# Mutating an antibody Fv against a ribosome-associated heat shock protein

The target was the ribosome-associated heat shock protein implicated in the recycling of the 50S subunit, from Sphingomonadales.

Target sequence: MRLDRLLVYLRLARTRSRACAFIEEGHIRLNGRHVRRAKEEIGIGDILVLPWGDGVRIIEILSLPDRRGPPGMARSHYRELDRSAQSAIAPNQTDD

Starting Fv, numbered sequentially along each chain: VH: QVQLQESGPGLVKPSQTLSLTCTVSAYTNDPLVDWNWIRQHPGKGLEWIGYIDDKGNTNYNPSLKSRVTISRDTSKNQFSLKLSSVTAADTAVYYCARRWLFSHFDSWGQGTTLTVSS VL: DIQMTQSPSSLSASVGDRVTITCRASQNIGRFLAWYQQKPGKVPKPLIYSASYLESGVPSRFSGSGSGTDFTLTISSLQPEDVATYFCHQARYLPLTFGAGTKLELK

In silico complex, binder last:
Amino acid sequence: MRLDRLLVYLRLARTRSRACAFIEEGHIRLNGRHVRRAKEEIGIGDILVLPWGDGVRIIEILSLPDRRGPPGMARSHYRELDRSAQSAIAPNQTDD
Amino acid sequence: QVQLQESGPGLVKPSQTLSLTCTVSAYTNDPLVDWNWIRQHPGKGLEWIGYIDDKGNTNYNPSLKSRVTISRDTSKNQFSLKLSSVTAADTAVYYCARRWLFSHFDSWGQGTTLTVSS
Amino acid sequence: DIQMTQSPSSLSASVGDRVTITCRASQNIGRFLAWYQQKPGKVPKPLIYSASYLESGVPSRFSGSGSGTDFTLTISSLQPEDVATYFCHQARYLPLTFGAGTKLELK
Repeated sequence: MRLDRLLVYLRLARTRSRACAFIEEGHIRLNGRHVRRAKEEIGIGDILVLPWGDGVRIIEILSLPDRRGPPGMARSHYRELDRSAQSAIAPNQTDD
Repeated sequence: QVQLQESGPGLVKPSQTLSLTCTVSAYTNDPLVDWNWIRQHPGKGLEWIGYIDDKGNTNYNPSLKSRVTISRDTSKNQFSLKLSSVTAADTAVYYCARRWLFSHFDSWGQGTTLTVSS
Repeated sequence: DIQMTQSPSSLSASVGDRVTITCRASQNIGRFLAWYQQKPGKVPKPLIYSASYLESGVPSRFSGSGSGTDFTLTISSLQPEDVATYFCHQARYLPLTFGAGTKLELK
């Protein structure tokens, strides 16, 4: 699935034009690599590191959305990771 | 391009506290970056000690957590390692390194050798 | 902790040979694997990150592949300057862990 569409469907960008601009700024990381292309391919299990406000968001893709749904549905497609909460056995930790 | 340089004593006695400082050419509070200490034992390879992030939060290897403190002085472009109660097992080359979050160590210092000897 | 198992622990090869070094993670680490080259008396140098992406300035004879648990570093045509120890590193989970290294020598 394209990164620009994914950001819109997950409600991490309001429009595809804004998603493209965000990606092309060049501060997003996909699986530890720097990405700049809006058409970058995203799959289940991928991890995105996104600049967000004065910090970062770290999200793991759990499923691929087929539309821009309500906020609760959007959040069901990913899990947020904490850089300080790590375990070799429990890779899927949700911050509340 | 960031440059890192370790400084500290080459020899420390058992039970003392090792204190090392890393000076960074361009210290940034980038939220995508953390600042790390790594050591290399003569017979064991590389071991991650811990990091300090852009907000001053630390994470330590559980194997060393009780003896490790990492701190920073951003006004001097520095971060530091203290390792308490050293033994001969702590003899190693100590490196400081920059890491991109969930990525690799892209910049390393030259390393400084620490010997623990009575 | 995630154990990183490198194979072989050492090897000898001739100039021009294709060299393959493997790294296996004890658990799925996705693509969060890096490779480092350490020449004698030198600091580790990054070669590859995100399993397959070359660090800037790394010769194109180096390549990486794999995801999940099984990863490979390949040197397509060994050069004399490639004599080094090669380490893998997983970046998915804390504590960050390294393989024990693969020592590469010329025949």

All structures and binding outcomes were computational predictions, and none was measured.

## Round 1

Mutating heavy-chain Leu101 to Arg, Phe102 to Ser and Ser103 to His was computed to be highly unfavorable, so the starting design remained the incumbent. In that design's CDR-H3, Leu101 lay against target Ile58 and Arg83, Phe102 covered target Val49 and Ile58, and Ser103 hydrogen-bonded to the backbone of target Gly32. The variant could not be placed reliably, perhaps because polar side chains suited this hydrophobic strand surface poorly.

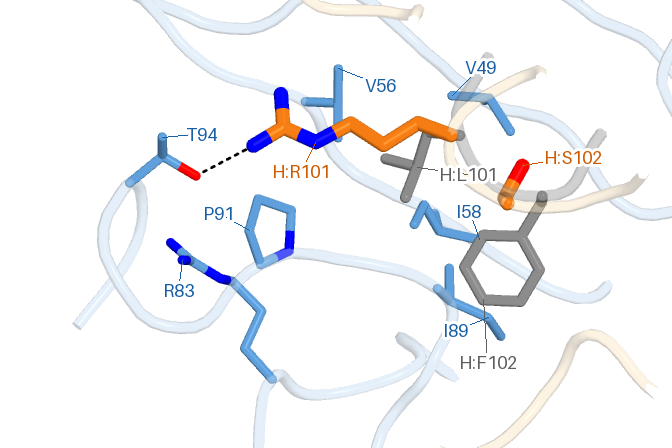
Heavy-chain Leu101 to Arg and Phe102 to Ser, with old side chains gray, new ones orange, and target residues including Val49, Ile58 and Arg83 blue. Each close-up shows one of several predicted models, with close polar atoms joined by dashes; a bond that most other predictions lack is treated as absent in the text.

## Round 2

Heavy-chain Tyr51 to Asn and Phe102 to Gln, with light-chain Tyr53 to Asp, were predicted to destabilize the complex severely. Tyr51 had hydrogen-bonded to the backbone of target Arg83, and Tyr53 had both packed against and hydrogen-bonded to target Arg33. No dependable arrangement emerged for the variant. Removing three aromatic rings plausibly cost too much packing.

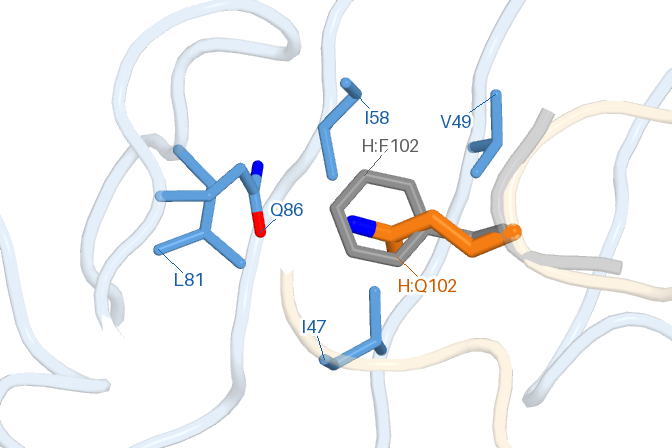
Heavy-chain Phe102 to Gln, overlaid on the incumbent's pose near target Ile47, Val49 and Ile58.

## Round 3

With heavy-chain Leu101 to Asp and light-chain Arg92 to Lys and Tyr93 to Phe, the design was expected to be a much weaker binder. Arg92 had rested on target Ile47 and formed a salt bridge with Glu60, while Tyr93 had contacted target Ser87 and Ala88. The new contacts were uncertain, but a carboxylate beside target Ile58 may have been costly.

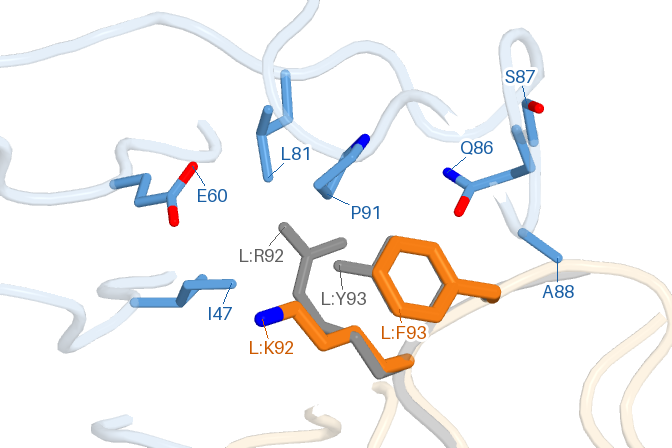
Light-chain Arg92 to Lys and Tyr93 to Phe, overlaid on the incumbent's pose near target Ile47, Glu60 and Ala88.

## Round 4

The modelled interface deteriorated sharply with heavy-chain Asp34 to Gln and Ser103 to Tyr plus light-chain Arg92 to Ile. These mutations removed the charges that had paired Asp34 with target Arg83 and Arg92 with target Glu60. Tyrosine may also have crowded target Gly32, although the variant's position was too uncertain to confirm this.

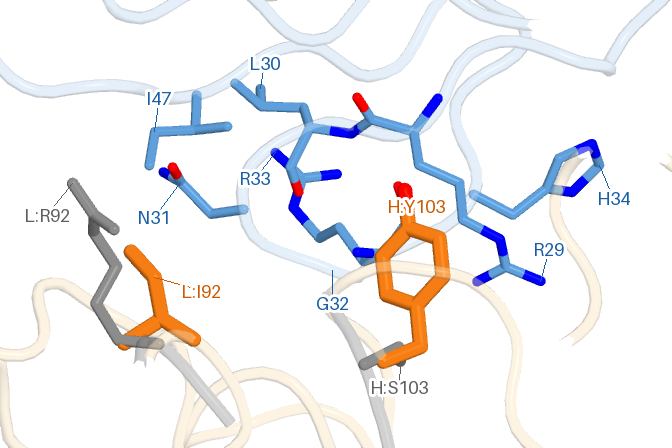
Light-chain Arg92 to Ile and heavy-chain Ser103 to Tyr, overlaid on the incumbent's pose near target Gly32 and Ile47.

## Round 5

Heavy-chain Asp30 to Glu and Trp100 to Thr, with light-chain Phe32 to Leu, were computed to be favorable, and the variant became the incumbent. Asp30 had made no lasting contact, whereas glutamate, longer by one methylene, formed a salt bridge with target Arg29. Trp100 had packed against that arginine, but threonine only grazed it and target Gly32. Light-chain Leu32 preserved the packing on target Asn31 and Ile47.

Elsewhere, heavy-chain Leu32 gained contact with target Arg83, and heavy-chain Pro31 lost its contacts with target Gly55, Val56 and Arg83. Pairing Arg29 with a charge may have served better than covering it with a ring, but no mutation was tested alone.

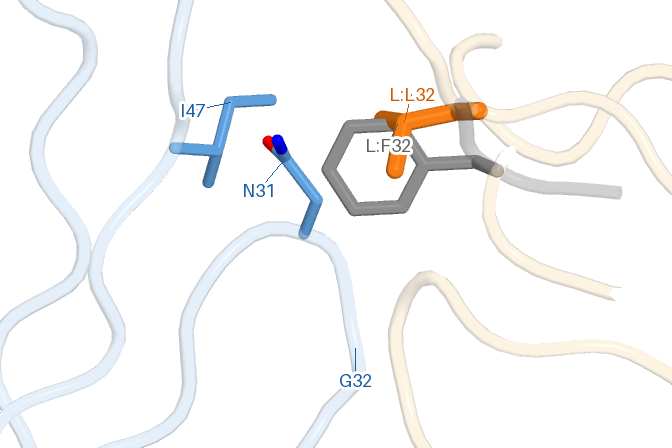
Light-chain Phe32 to Leu beside target Asn31, Gly32 and Ile47.

## Round 6

Combining heavy-chain Leu32 to Val with light-chain Arg92 to Lys and Leu96 to Arg was predicted to destabilize the complex greatly. That Leu32 had contacted target Arg29, Val56 and Arg83, Arg92 had engaged target Ile47, Glu60 and Gln86, and Leu96 had lacked a consistent partner. No trustworthy pose was found. Valine may have fitted poorly, or Arg96 may have disturbed the junction between the antibody's domains.

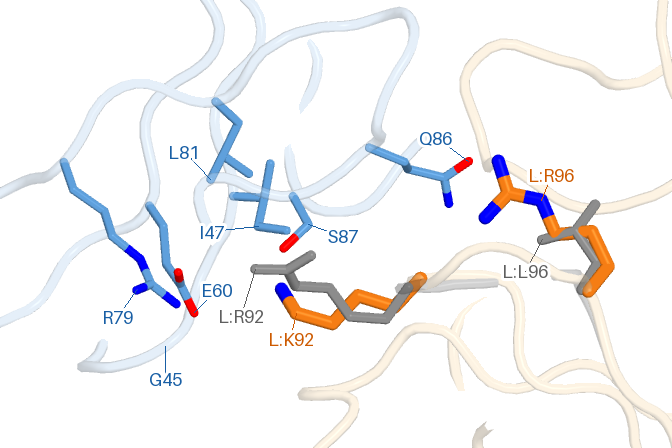
Light-chain Arg92 to Lys and Leu96 to Arg, overlaid on the incumbent's pose near target Ile47, Glu60 and Gln86.

## Round 7

A weaker binder was expected from heavy-chain Arg99 to Ser, Thr100 to Glu and Ser103 to Thr. Glu100 gained a salt bridge with target Arg29 and a hydrogen bond to His34, and Thr103 stayed against target Gly32. Ser99, however, lost arginine's hydrogen bond to target Gln86. A second carboxylate may have added little where heavy-chain Glu30 already paired with Arg29.

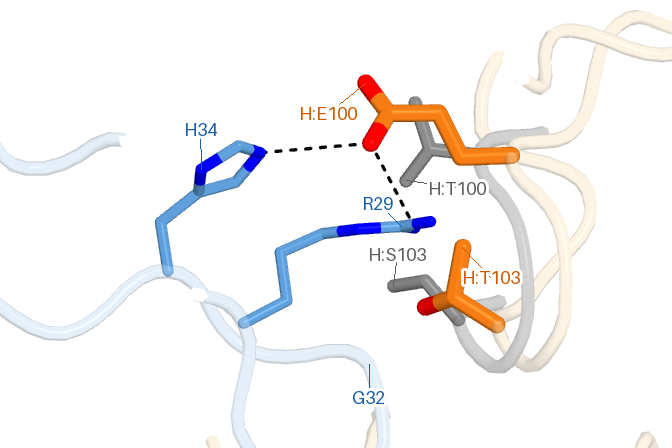
Heavy-chain Thr100 to Glu and Ser103 to Thr beside target Arg29, Gly32 and His34.

## Round 8

Heavy-chain Phe102 to Tyr and Ser103 to Asp, with light-chain Arg92 to Lys, were computed to be unfavorable. The binder shifted, and Tyr102 kept target Ile47 and Ile58 while exchanging Gln86 for Leu81, Ala85 and a hydrogen bond to the Asp82 backbone. Lys92 retained target Ile47 and the Glu60 salt bridge, but the backbone hydrogen bond to target Gln86 disappeared.

Light-chain Tyr93 and Leu94 also gained contacts, so the contacts did not readily explain the result. One possible cost was stripping water from Asp103, which lay against target Gly32 without a salt bridge to the target.

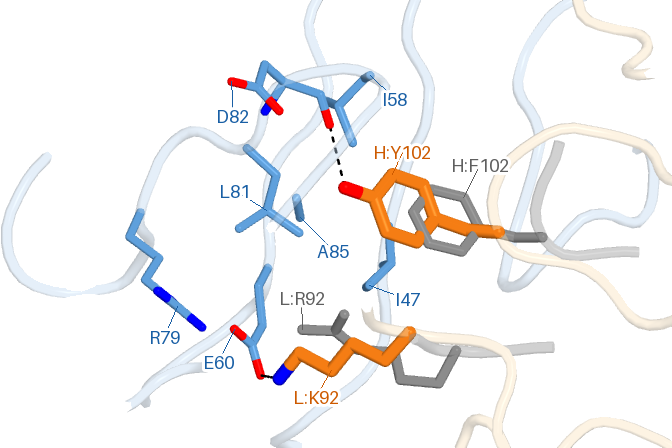
Heavy-chain Phe102 to Tyr and light-chain Arg92 to Lys among target Ile47, Ile58, Glu60 and Asp82.

## Round 9

After heavy-chain Asp54 to Glu and Ser103 to Ala plus light-chain Tyr53 to His, the modelled interface deteriorated greatly. Asp54 had formed a salt bridge with target Arg83, Ser103 had touched target Gly32, and Tyr53 had engaged target Arg33. Although chemically modest, the mutations left no convincing binding geometry, and the cause remained unresolved.

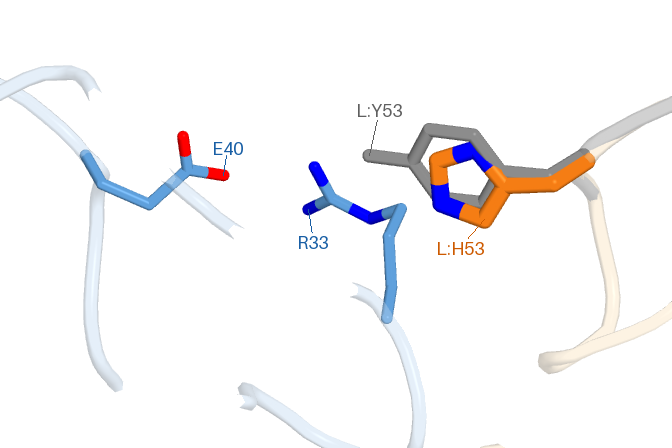
Light-chain Tyr53 to His, overlaid on the incumbent's pose near target Arg33 and Glu40.

## Round 10

Heavy-chain Leu32 to Ile and Tyr51 to Leu, with light-chain Arg92 to Trp, were expected to give a far weaker binder. Tyr51 had only brushed target Arg83, whereas Leu32 and Arg92 had been well engaged. The variant's placement was doubtful. Tryptophan removed a positive charge from beside target Arg79 but could not form the salt bridge with target Glu60, possibly a poor exchange.

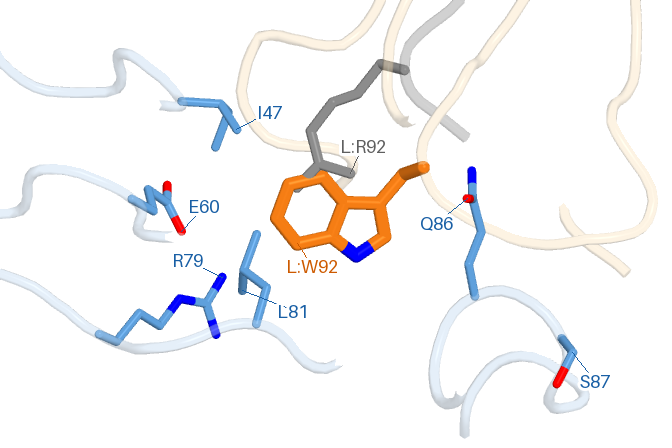
Light-chain Arg92 to Trp near target Ile47, Glu60 and Arg79.

## Round 11

Mutating heavy-chain Asp53 to Ala alongside light-chain Tyr49 to Phe and Leu94 to Phe was predicted to destabilize the complex. Ala53 gave up the packing and salt bridge with target Arg83, which also lost contact with heavy-chain Leu32. Phe49 still lay against target Arg33, but Phe94 merely skimmed target Ser84 to Gln86, where leucine had packed on Gln86. These losses apparently outweighed a new contact between heavy-chain Phe102 and target Leu81.

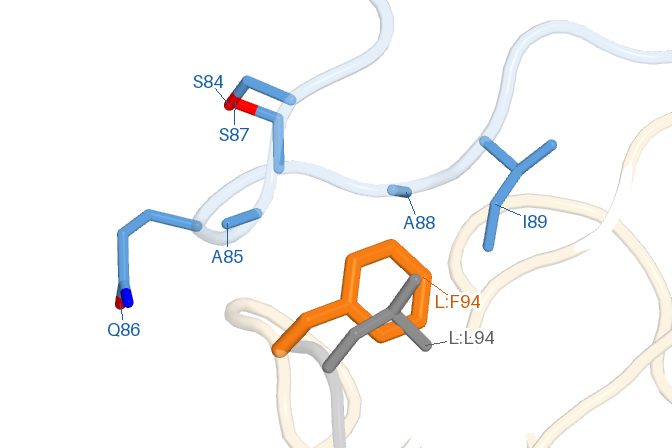
Light-chain Leu94 to Phe beside target Ser84, Ala85 and Gln86.

## Round 12

With heavy-chain Ser103 to Gly and Asp106 to Glu plus light-chain Gly30 to His, the modelled interface improved, and the variant became the incumbent. His30 reached target Gly45, where glycine had made no lasting contact. Gly103 only brushed target Asn31 and Gly32, and position 106 still had no steady target partner.

Heavy-chain Thr100 gained a hydrogen bond to the backbone of target Gly32, while heavy-chain Leu32 gained packing on target Ile58 and a backbone hydrogen bond to Arg29. Light-chain Tyr53 lost its hydrogen bond to target Arg33. Glycine may have let CDR-H3 settle closer, although its contribution could not be separated from the others.

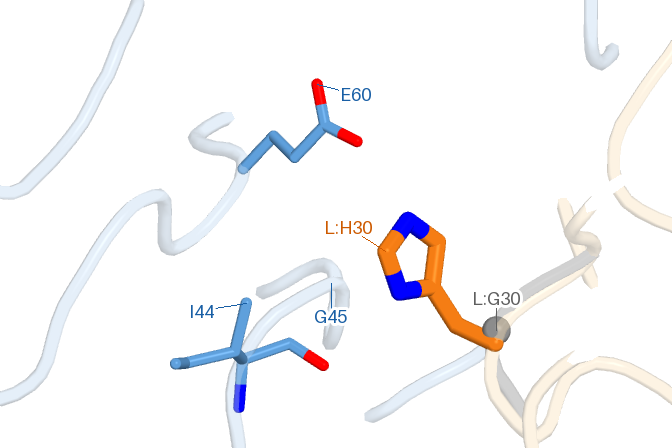
Light-chain Gly30 to His near target Ile44, Gly45 and Glu60, with the previous binder overlaid on the new pose.

## Round 13

Heavy-chain Lys55 to Leu and His104 to Gln, with light-chain Tyr93 to Asn, were computed to be strongly unfavorable. Leu55 packed against target Arg83, which lysine had only grazed, and Gln104 made a faint new contact with target Arg33. Asn93 touched target Gln86 instead of covering Ile89, Ala90 and Pro91.

Heavy-chain Glu30 also lost its bonds to target Arg29 and His34, while heavy-chain Leu101 replaced Leu32 against target Ile58. The loss of both the tyrosine's packing and the glutamate's bonds probably outweighed the gains.

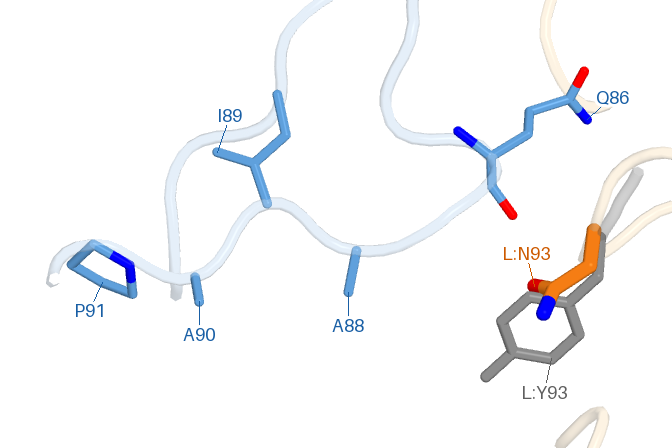
Light-chain Tyr93 to Asn beside target Gln86, Ile89, Ala90 and Pro91.

## Round 14

A much weaker binder was expected from heavy-chain Leu32 to Ile, Tyr51 to Gln and Lys55 to Glu. Leu32 had nestled against target Val49, Val56 and Ile58, whereas Tyr51 and Lys55 had made only glancing contacts. The new complex could not be modelled with confidence. Beta branching may have fitted poorly at position 32, consistent with rounds 6 and 10, though other mutations accompanied it each time.

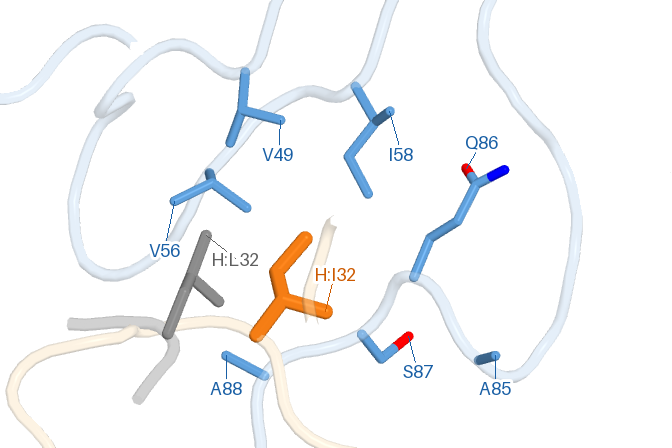
Heavy-chain Leu32 to Ile near target Val49, Val56 and Ile58.

## Round 15

Heavy-chain Lys55 to Leu, with light-chain Gln27 to Leu and Tyr93 to Trp, was predicted to destabilize the complex severely. Lys55 had lightly touched target Arg83, as Gln27 had target Pro91 and Gln93. Tryptophan may have been too bulky for tyrosine's place along target Ile89 to Pro91, but no reliable pose was available to show this.

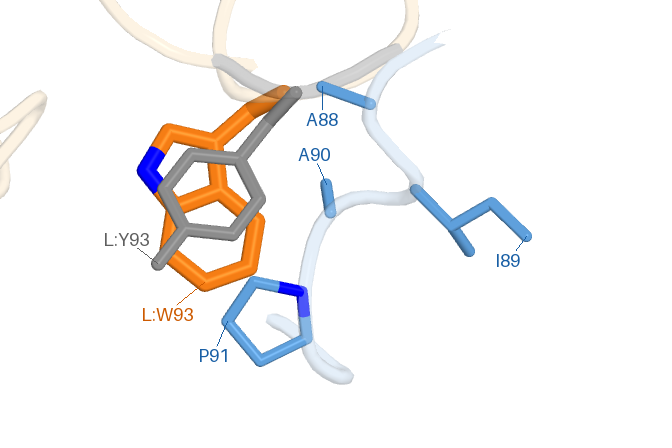
Light-chain Tyr93 to Trp, overlaid on the incumbent's pose near target Ile89, Ala90 and Pro91.

## Round 16

The modelled interface deteriorated sharply with heavy-chain Asp34 to Asn and Asp53 to Tyr plus light-chain Tyr53 to His. Neither aspartate had a steady target contact in the incumbent, while light-chain Tyr53 hydrogen-bonded to target Glu40. The shorter histidine may have missed that partner, but the variant's placement was uncertain and the contacts did not explain so large a decline.

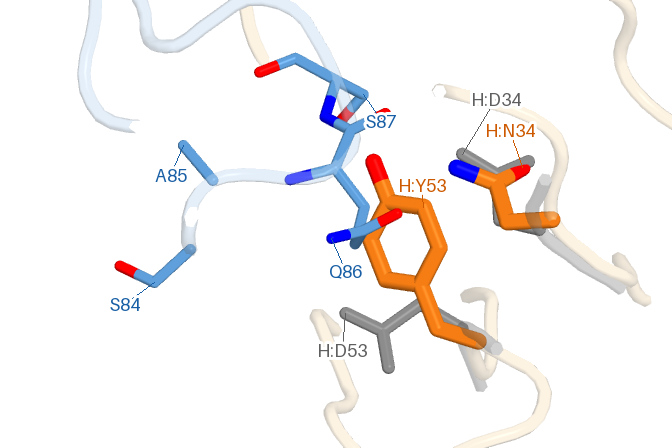
Heavy-chain Asp53 to Tyr and Asp34 to Asn, overlaid on the incumbent's pose near target Ser84 to Ser87.

## Round 17

Heavy-chain Leu101 to Ile, with light-chain Ser50 to Leu and Leu94 to Trp, was computed to be highly unfavorable. Leu101 and Leu94 had lain against target Gln86 and Ser87, respectively, and Ser50 had just reached target Asn31. No well-defined complex resulted, possibly because the added bulk and altered branching spoiled the fit against these target loops.

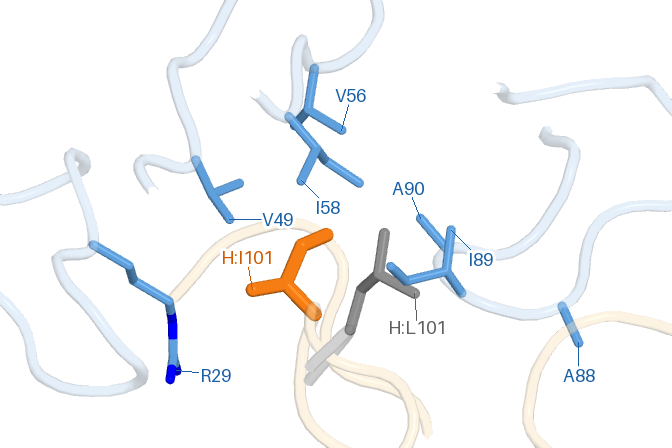
Heavy-chain Leu101 to Ile near target Val49, Val56, Ile58 and Ile89.

## The final design and what the predictions favored

The round 12 design was best overall and was expected to be a far stronger binder than the start, with a confidently modelled interface. It carried heavy-chain Asp30 to Glu, Trp100 to Thr, Ser103 to Gly and Asp106 to Glu, with light-chain Gly30 to His and Phe32 to Leu.

Final sequence: VH: QVQLQESGPGLVKPSQTLSLTCTVSAYTNEPLVDWNWIRQHPGKGLEWIGYIDDKGNTNYNPSLKSRVTISRDTSKNQFSLKLSSVTAADTAVYYCARRTLFGHFESWGQGTTLTVSS VL: DIQMTQSPSSLSASVGDRVTITCRASQNIHRLLAWYQQKPGKVPKPLIYSASYLESGVPSRFSGSGSGTDFTLTISSLQPEDVATYFCHQARYLPLTFGAGTKLELK

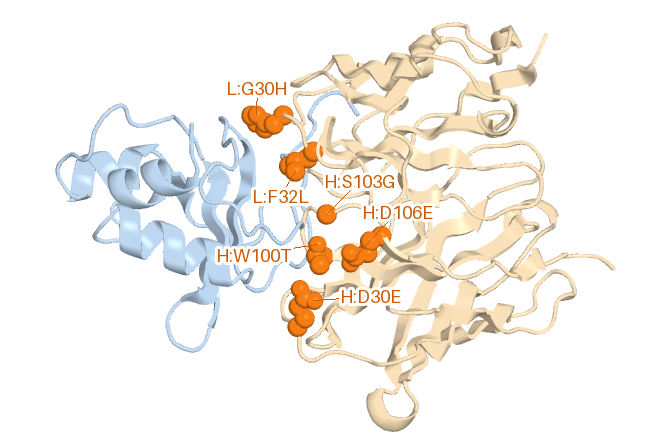
The final complex, with the target pale blue, the binder pale orange and side chains differing from the start as orange spheres.

Because mutations came in groups, preferences at single positions remained inferences. The predictions favored hydrophobic cover for the target's strands, with heavy-chain Leu32 on target Val49, Val56 and Ile58, and heavy-chain Phe102 on target Ile47 and Leu81. Around target Arg29 to His34, they favored heavy-chain Glu30 for charge pairing, with small residues at heavy-chain 100 and 103 beside Gly32.

In the favored light chain, Arg31 and Arg92 supplied positive charges for target Asp46 and Glu60, respectively. Light-chain His30 covered target Gly45, Tyr53 hydrogen-bonded to target Glu40, and Tyr93 lay along target Ile89 to Pro91.

The predictions disfavored combinations with charged or polar replacements at heavy-chain 101 and 102, beta branching at heavy-chain 32, added bulk at heavy-chain 103, or replacement of light-chain Tyr53, Arg92 or Tyr93. Overall, they favored preserving this close fit over gaining new contacts at its expense.